# Designing an antibody against a core-binding domain protein

The target is a core-binding (CB) domain-containing protein from Gammaproteobacteria.

Target sequence: MEKEIFTNDSECRKCLEPLQRKFEGYLARNLSPRTVRKQTTIIGLFIDFLCFDCALKNLDEITVGMANSYFRRWYISKIGDATESELKTAIKKFFVFLDEEMGIRNEKVLCSFKRK

The binder is an antibody Fv, made of a heavy and a light variable domain.

Starting design: VH: EVKLHQSGAELVNPGASVKISCKAPGYYFKYSDIEWVKQRPGHGLEWIGEILPKNGLTNYNEKFKDKATFTADTSSNTAYMQLSSLTSDDSAVYYCAKEAFRYWGQGTTVTVSS VL: DIELTQSPSSMYASLGERVTITCKASQDVDDKLNWFQQKPGKSPKTLIYHANKLQDGVPSRFSGSGSGQDYSLIISSLEFEDMGIYYCLQSSGDSDTFGGGTKLELK

Folding the sequences together gives this model.
Amino acid sequence: MEKEIFTNDSECRKCLEPLQRKFEGYLARNLSPRTVRKQTTIIGLFIDFLCFDCALKNLDEITVGMANSYFRRWYISKIGDATESELKTAIKKFFVFLDEEMGIRNEKVLCSFKRK
Amino acid sequence: EVKLHQSGAELVNPGASVKISCKAPGYYFKYSDIEWVKQRPGHGLEWIGEILPKNGLTNYNEKFKDKATFTADTSSNTAYMQLSSLTSDDSAVYYCAKEAFRYWGQGTTVTVSS
Amino acid sequence: DIELTQSPSSMYASLGERVTITCKASQDVDDKLNWFQQKPGKSPKTLIYHANKLQDGVPSRFSGSGSGQDYSLIISSLEFEDMGIYYCLQSSGDSDTFGGGTKLELK
Repeated sequence: MEKEIFTNDSECRKCLEPLQRKFEGYLARNLSPRTVRKQTTIIGLFIDFLCFDCALKNLDEITVGMANSYFRRWYISKIGDATESELKTAIKKFFVFLDEEMGIRNEKVLCSFKRK
Repeated sequence: EVKLHQSGAELVNPGASVKISCKAPGYYFKYSDIEWVKQRPGHGLEWIGEILPKNGLTNYNEKFKDKATFTADTSSNTAYMQLSSLTSDDSAVYYCAKEAFRYWGQGTTVTVSS
Repeated sequence: DIELTQSPSSMYASLGERVTITCKASQDVDDKLNWFQQKPGKSPKTLIYHANKLQDGVPSRFSGSGSGQDYSLIISSLEFEDMGIYYCLQSSGDSDTFGGGTKLELK
């Protein structure tokens, strides 16, 4: 996988947006259209959070905090239309997708889901 | 504080169409569904369906798929529901709601003249 | 569709009384269960969202509990202004559904 460094928030969003579309296709293999829409929307907002609130410079910088508690707190304060369980499920599926389909493995984040 | 504002009451003839608006403030308007609900005395509350303004994708209750059509305009933070081929059974109060029904509009009364 | 059964359908209660209204879902709704109040001639007002979260501006005497298929709305000490019809709503399934309502009247 190419190492991507984003010079600004707009470049971050543009570079990560194709991942959202591919994730949607990944979910559609086995999930209902309503579930796909909801989980894809959550991940679109996660990308916004990473790029605009965290000023993410590359995918390697995503921390356990960013993927879990910080994002959930941000989402609940700004959007508020999903339960913590729904947010956790969407994030887990996204990082599994990145690993399985895109060759992008974040070991720390993936391990955080196993402690349930 | 989130407040949803709906268009005013409508008195319409049978067979006509009506378009109800729902304005919701907020930068994040386009990222959560707008829900539409029908209420008639004696029939309780019925979910009509929803639209995600960001991409225009809809999900209709099968009972209403030939009655209601949803659209949204993200530049004005406004969602719309059009009801077609109106009959007396369509006389009701119609609500919009947002953020998983956390916030409700004030309602729009539609009266189909007999 | 996920069916919601509210109990009771109507009740009388005295000022200061603890009131409990229940909502049973035909399947797990994963806490995607809201409670709202509707007074005659008014729009719904959400009291509790996502099973147990108190909506802004709602008095703390209202609370929600439950999980899975079984949920409750609790009014710890009934006030005159609490008269009206109470509904539950689930947003977990492919279609959203409402309970049949509970009419709360002053004894």

The site spans a helical stretch of the target bearing Arg34, Arg37, Thr41, Leu45 and Asp48, and a region from Trp74 to Glu86 that includes the Gly80–Thr83 loop. Antibody residues are labelled heavy or light and numbered sequentially along each chain; all other residues belong to the target.

Every structure and effect here comes from a prediction model, and no binding has been measured. Each variant is made from, and compared with, the running best, which begins as the starting design.

## Heavy Y28Q, heavy D33W and light G93Y

With heavy Y28Q, heavy D33W and light G93Y, predicted binding is much weaker. In the starting design, heavy Tyr28 rests against target Trp74, Lys78 and Ile79, heavy Asp33 forms a salt bridge with Arg37, and light Gly93 makes a backbone hydrogen bond to Arg34. The variant has no reliable modelled placement. The new rings may crowd the interface, but simultaneous mutations cannot be judged separately.

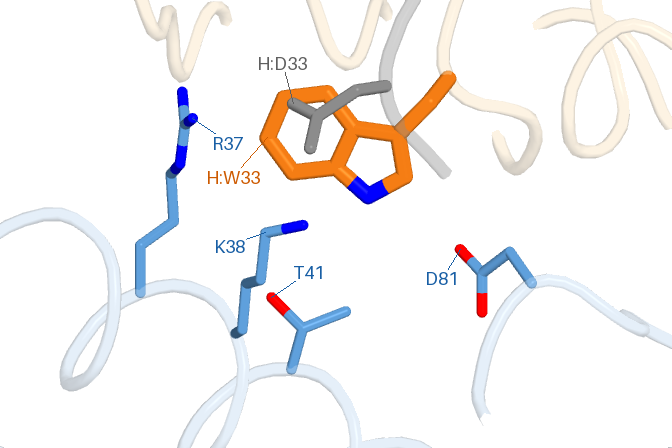
Heavy D33W, overlaid on the earlier design's pose, near target Arg37, Lys38, Thr41 and Asp81, with the old side chain gray, the new one orange and target residues blue. The close-ups each come from a single predicted structure, whose polar contacts are dashed; some don't hold up in repeat predictions, and the text doesn't count them.

## Light D96Y

Light D96Y is predicted to be harmful. The original aspartate, in CDR-L3, forms a salt bridge with target Arg34. Tyrosine is neutral and much larger, and the model cannot place this variant with confidence. One inference is that a ring fits poorly beside the arginine.

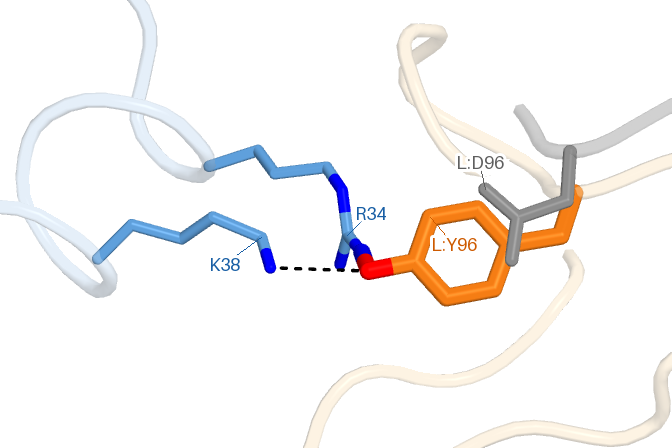
Light D96Y with target Arg34 and Lys38.

## Heavy N55D

Heavy N55D is computed to be unfavorable. The asparagine, in CDR-H2, has no consistent contact with the target, and the variant's binding geometry is uncertain. Aspartate keeps nearly the same shape while adding a negative charge, and the contacts do not explain the loss.

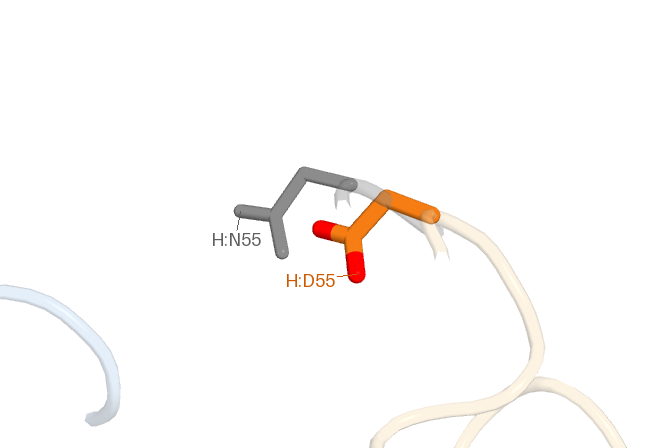
Heavy N55D, with no target residue near enough to be drawn.

## Light K32Y and light G93D

Combining light K32Y with light G93D is predicted to be very harmful. Light Lys32, in CDR-L1, lies against target Glu86 and pairs with its charge, which tyrosine cannot do. Aspartate at light 93 restricts a flexible backbone that hydrogen bonds to Arg34. Either change could matter, and no dependable complex emerges to distinguish them.

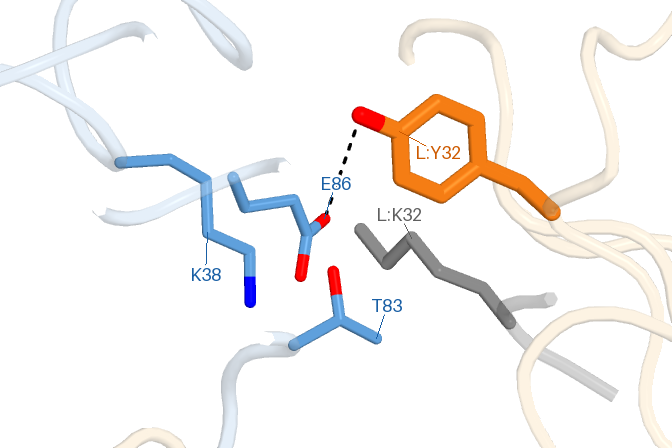
Light K32Y with target Lys38, Thr83 and Glu86.

## Heavy Y28I, heavy E50Y and light D94N

Predicted binding falls sharply with heavy Y28I, heavy E50Y and light D94N. Heavy Glu50, in CDR-H2, forms salt bridges with target Arg34 and Arg37, while light Asp94 makes a backbone hydrogen bond to Arg34. The variant removes both acids and the heavy Tyr28 ring, and its position on the target is unresolved. Losing negative charge beside the arginines is a plausible cause.

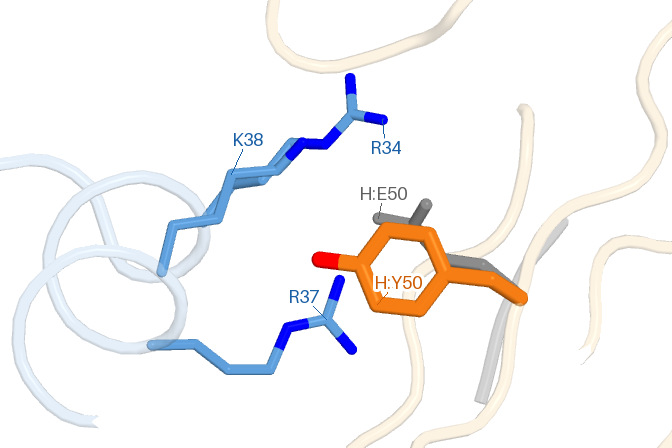
Heavy E50Y, overlaid on the earlier design's pose, with target Arg34, Arg37 and Lys38.

## Heavy R102T and light H50F

The pair heavy R102T and light H50F is computed to be strongly unfavorable. Heavy Arg102, in CDR-H3, only grazes target Gly80, whereas light His50, in CDR-L2, sits against Asp81, Ala82 and Thr83. Phenylalanine keeps a ring but lacks histidine's polar nitrogens, and threonine lacks arginine's reach and charge. Both may suit this polar loop less well, though the model offers no trustworthy arrangement to inspect.

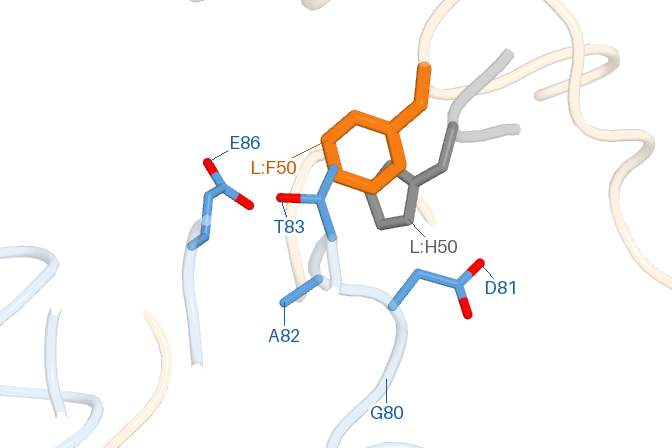
Light H50F with target Gly80 to Thr83 and Glu86.

## Heavy Y28L, heavy R102H and light S95Q

Heavy Y28L, heavy R102H and light S95Q together make predicted binding far weaker. Heavy Arg102 and light Ser95 have only marginal contacts, with target Gly80 and Arg34 respectively. Heavy Tyr28, in CDR-H1, offers a broad face to Trp74, Lys78 and Ile79 that leucine may not match. That explanation is tentative, since the variant does not dock convincingly.

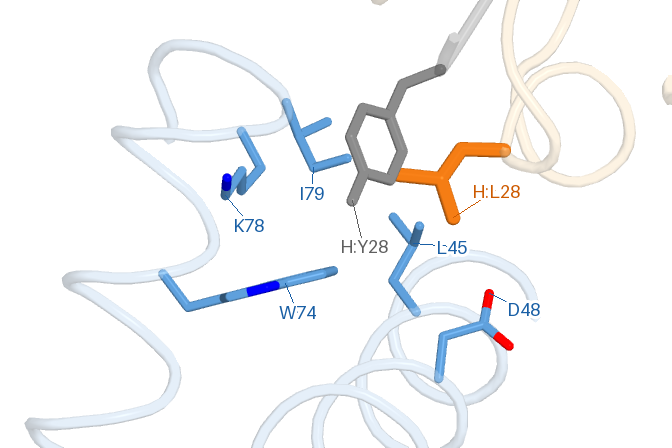
Heavy Y28L with target Leu45, Asp48, Trp74, Lys78 and Ile79.

## Heavy E99L, light D31Y and light D94N

The combination of heavy E99L, light D31Y and light D94N is predicted to be harmless, with no clear gain. Heavy Glu99, in CDR-H3, skims target Ile79, Gly80 and Asp81; leucine instead makes hydrophobic contact with Ile79. Light 31 loses its faint contact with Thr83, and light 94 trades its backbone hydrogen bond to Arg34 for glancing contacts with Ser32 and Arg34. Gains and losses may cancel, and the starting design remains the running best.

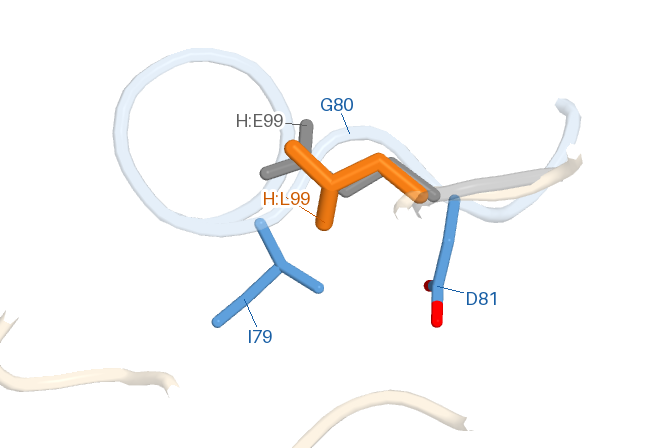
Heavy E99L with target Ile79, Gly80 and Asp81.

## Heavy Y28N, heavy S32I and heavy D33S

Changing CDR-H1 with heavy Y28N, S32I and D33S gives weaker predicted binding. The original residues supply the ring beside target Ile79, a small polar contact with Asp81, and the salt bridge to Arg37. A greasy isoleucine may be a poor neighbor for Asp81, but the modelled complex is too uncertain to assign a cause.

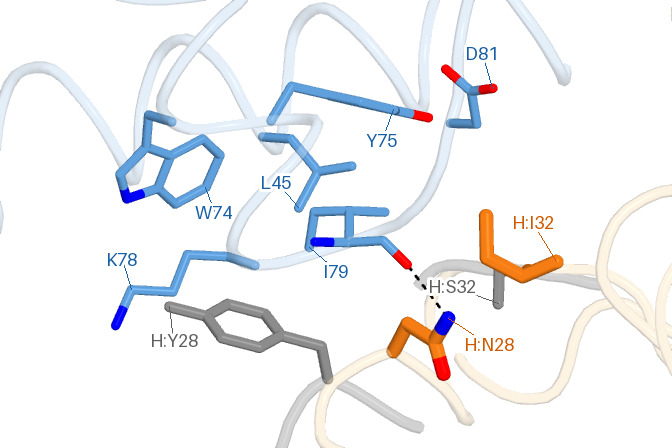
Heavy Y28N and S32I with target Leu45, Trp74, Tyr75, Lys78, Ile79 and Asp81.

## Heavy Y31L and heavy L52E

Heavy Y31L with heavy L52E is computed to be highly unfavorable. Heavy Tyr31 leans on target Leu45 and hydrogen bonds to Asp48, and heavy Leu52 rests on Thr41. The mutations remove the tyrosine ring and hydroxyl, and put a charge where there was a nonpolar contact. Either could be costly, and the variant settles into no clear position.

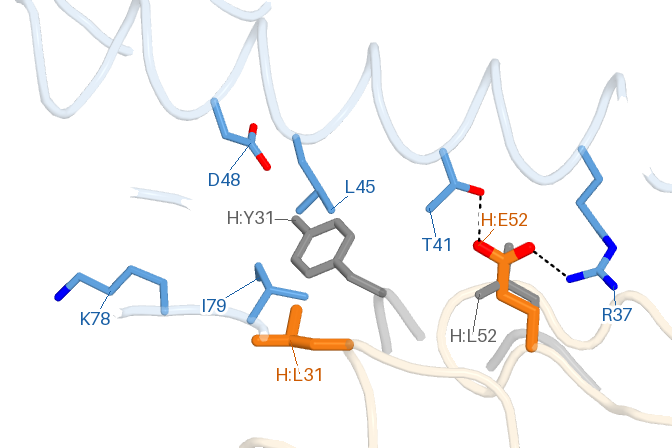
Heavy Y31L and L52E with target Arg37, Thr41, Leu45, Asp48, Lys78 and Ile79.

## Heavy Y28A, heavy D33E and light D31I

A large drop in predicted binding follows heavy Y28A, heavy D33E and light D31I. Alanine removes most of the surface heavy Tyr28 presents to the target. Glutamate keeps the charge that paired with Arg37 but extends its reach, and light Asp31 had only brushed Thr83. With no reliable placement, the lost ring is a suspect, although it never changes alone.

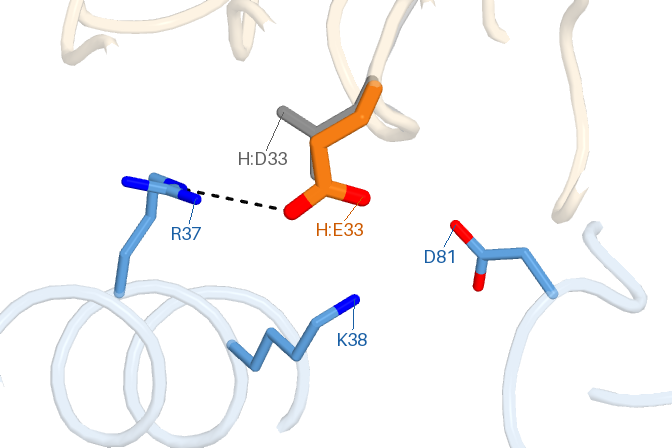
Heavy D33E with target Arg37, Lys38 and Asp81.

## Heavy D33G and light D96H

Heavy D33G plus light D96H is predicted to be severely harmful. The original aspartates form salt bridges with target Arg37 and Arg34 respectively, and the model cannot confidently position the variant. Removing both together may be too much, or histidine, like tyrosine, may be too bulky at light 96.

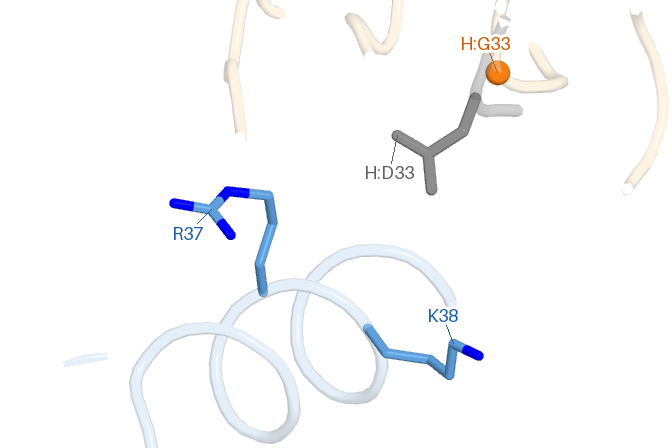
Heavy D33G with target Arg37 and Lys38.

## Heavy A100S and light D96S

With heavy A100S and light D96S, predicted binding is stronger. Heavy Ser100 keeps alanine's contact with target Asp81 while adding a hydroxyl, and light Ser96 replaces the salt bridge to Arg34 with a hydrogen bond. Heavy Trp47 gains contact with Arg34, while heavy Tyr28 loses Trp74 and light Asp94 loses its backbone hydrogen bond to Arg34.

Light 96 evidently need not be charged, and small size may matter more. Neither serine can be credited alone, and both carry forward in the new running best.

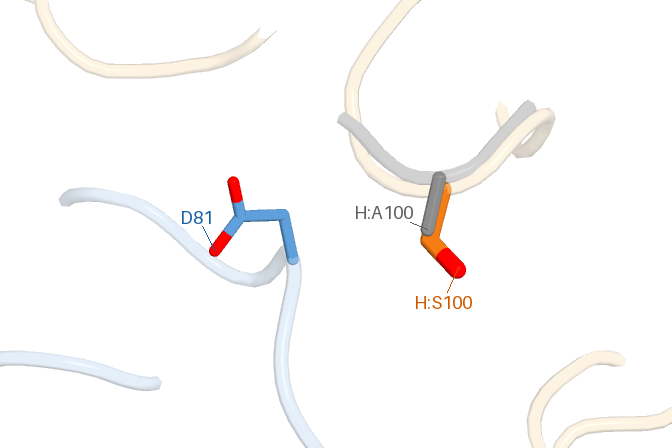
Heavy A100S with target Asp81.

## Heavy D33P, heavy N55D and heavy L57Y

The set heavy D33P, N55D and L57Y is computed to be favorable. Heavy Asp33 had paired with target Arg37 but also sat near the like charge of Asp81, which proline merely grazes. Heavy Asp55 now lies against Arg37 and forms a salt bridge with it. Heavy Tyr57 replaces leucine's backbone hydrogen bond to Arg37 with packing against target Pro33 and Arg37, and heavy Leu52 also gains contact with Arg37. Meanwhile heavy Glu50 loses its salt bridge to Arg37, heavy Trp47 leaves Arg34, and heavy Tyr31 loses a contact with Ile79.

Plausibly, moving the acid relieves repulsion from Asp81 while still giving Arg37 a partner. Heavy N55D alone was unfavorable in the starting design, so its effect appears to depend on its surroundings. All three mutations join the running best.

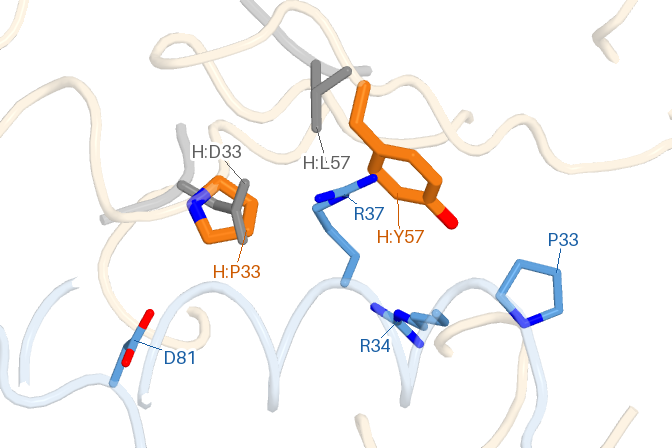
Heavy L57Y and D33P with target Pro33, Arg34, Arg37 and Asp81.

## Heavy Y31I

Heavy Y31I weakens predicted binding. Both tyrosine and isoleucine contact target Leu45, so the contacts do not explain the difference. A flat ring may cover this surface better than a short, branched side chain.

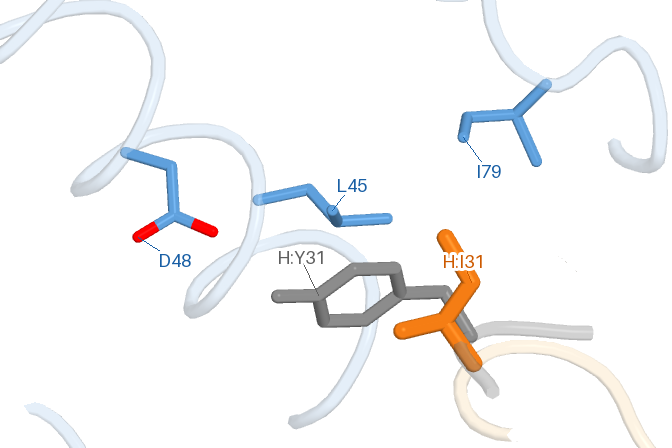
Heavy Y31I with target Leu45, Asp48 and Ile79.

## Light D94N, light S95Y and light S96P

Rewriting CDR-L3 with light D94N, S95Y and S96P is predicted to be very harmful. In the running best, light Asp94 hydrogen bonds to target Ser32, light Ser95 skims Arg34, and light Ser96 hydrogen bonds to Arg34. The variant's placement is uncertain. Proline removes the hydroxyl and constrains the backbone, while tyrosine adds bulk, so the loop may no longer fit.

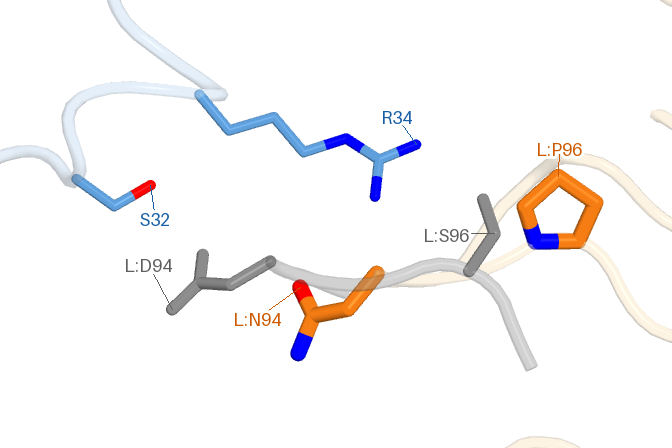
Light D94N and S96P with target Ser32 and Arg34.

## Light D94V and light S95G

Predicted binding is far weaker with light D94V and light S95G. Valine cannot keep aspartate's hydrogen bond to target Ser32 and only brushes Arg34. Glycine retains serine's faint contact with Arg34 but may loosen the loop. Heavy Asp55 also loses its packing against Arg37, suggesting that the disturbance spreads across the interface.

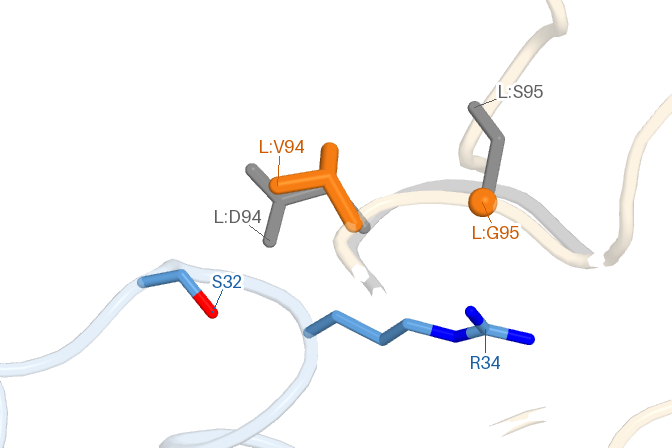
Light D94V and S95G with target Ser32 and Arg34.

## Heavy E99N

Heavy E99N is predicted to be helpful. Glutamate makes only passing contact with target Ile79, Gly80 and Asp81, whereas asparagine hydrogen bonds to the Ile79 backbone. Heavy Arg102 also gains a hydrogen bond to the Gly80 backbone. A short, neutral amide can donate to a backbone carbonyl and avoids negative charge near Asp81, which likely explains the gain. This variant becomes the running best.

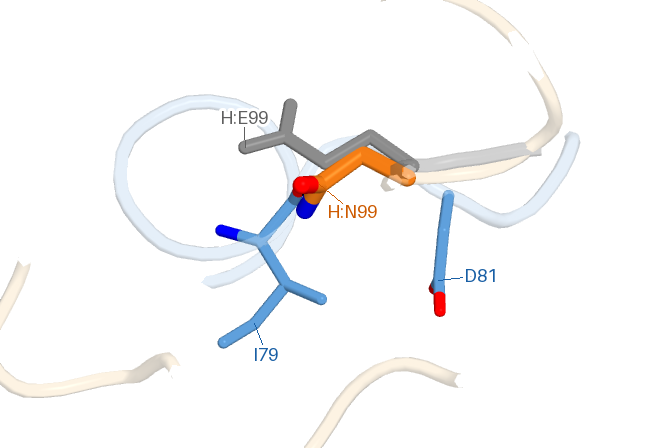
Heavy E99N with target Ile79 and Asp81.

## The final design

The best design overall carries heavy D33P, N55D, L57Y, E99N and A100S, plus light D96S. Its predicted binding is much stronger than that of the starting design, and its interface is modelled with confidence.

Final design: VH: EVKLHQSGAELVNPGASVKISCKAPGYYFKYSPIEWVKQRPGHGLEWIGEILPKDGYTNYNEKFKDKATFTADTSSNTAYMQLSSLTSDDSAVYYCAKNSFRYWGQGTTVTVSS VL: DIELTQSPSSMYASLGERVTITCKASQDVDDKLNWFQQKPGKSPKTLIYHANKLQDGVPSRFSGSGSGQDYSLIISSLEFEDMGIYYCLQSSGDSSTFGGGTKLELK

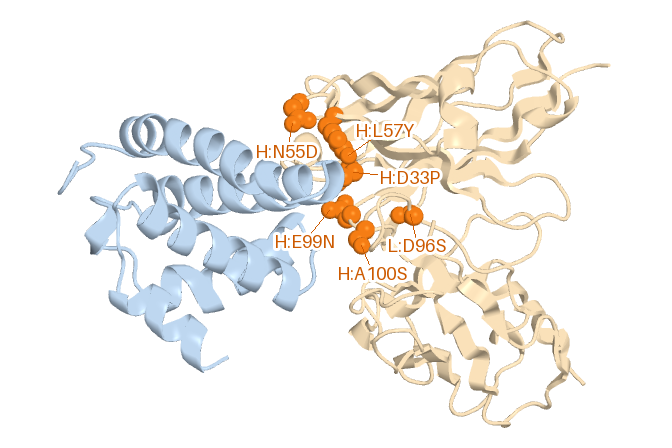
The whole final complex, with the target pale blue, the binder pale orange and side chains that differ from the start as orange spheres.

## What this target wants from a binder

Around target Arg34 and Arg37, the predictions favor well-placed acids supported by packing. Heavy Glu50 pairs with Arg34, and heavy Asp55 pairs with Arg37 alongside heavy Leu52 and Tyr57. CDR-L3 contributes small or polar residues: light Gly93 and Ser96 hydrogen bond to Arg34, and light Asp94 to target Ser32.

Around target Ile79 to Thr83, they favor polar partners without negative charge. Heavy Asn99 and Arg102 hydrogen bond to the target backbone, heavy Ser32 and Ser100 meet Asp81, and light His50 lies along the loop. Nearby, light Lys32 supplies a positive charge for Glu86.

They also favor keeping heavy Tyr31 against Leu45 and, on less direct evidence, heavy Tyr28 against Lys78 and Ile79. The computed results argue against rings at light 93, 95 or 96, stripping the polar side chains from light 94 and 95, and acids close to Asp81, though much of this evidence comes from combined mutations.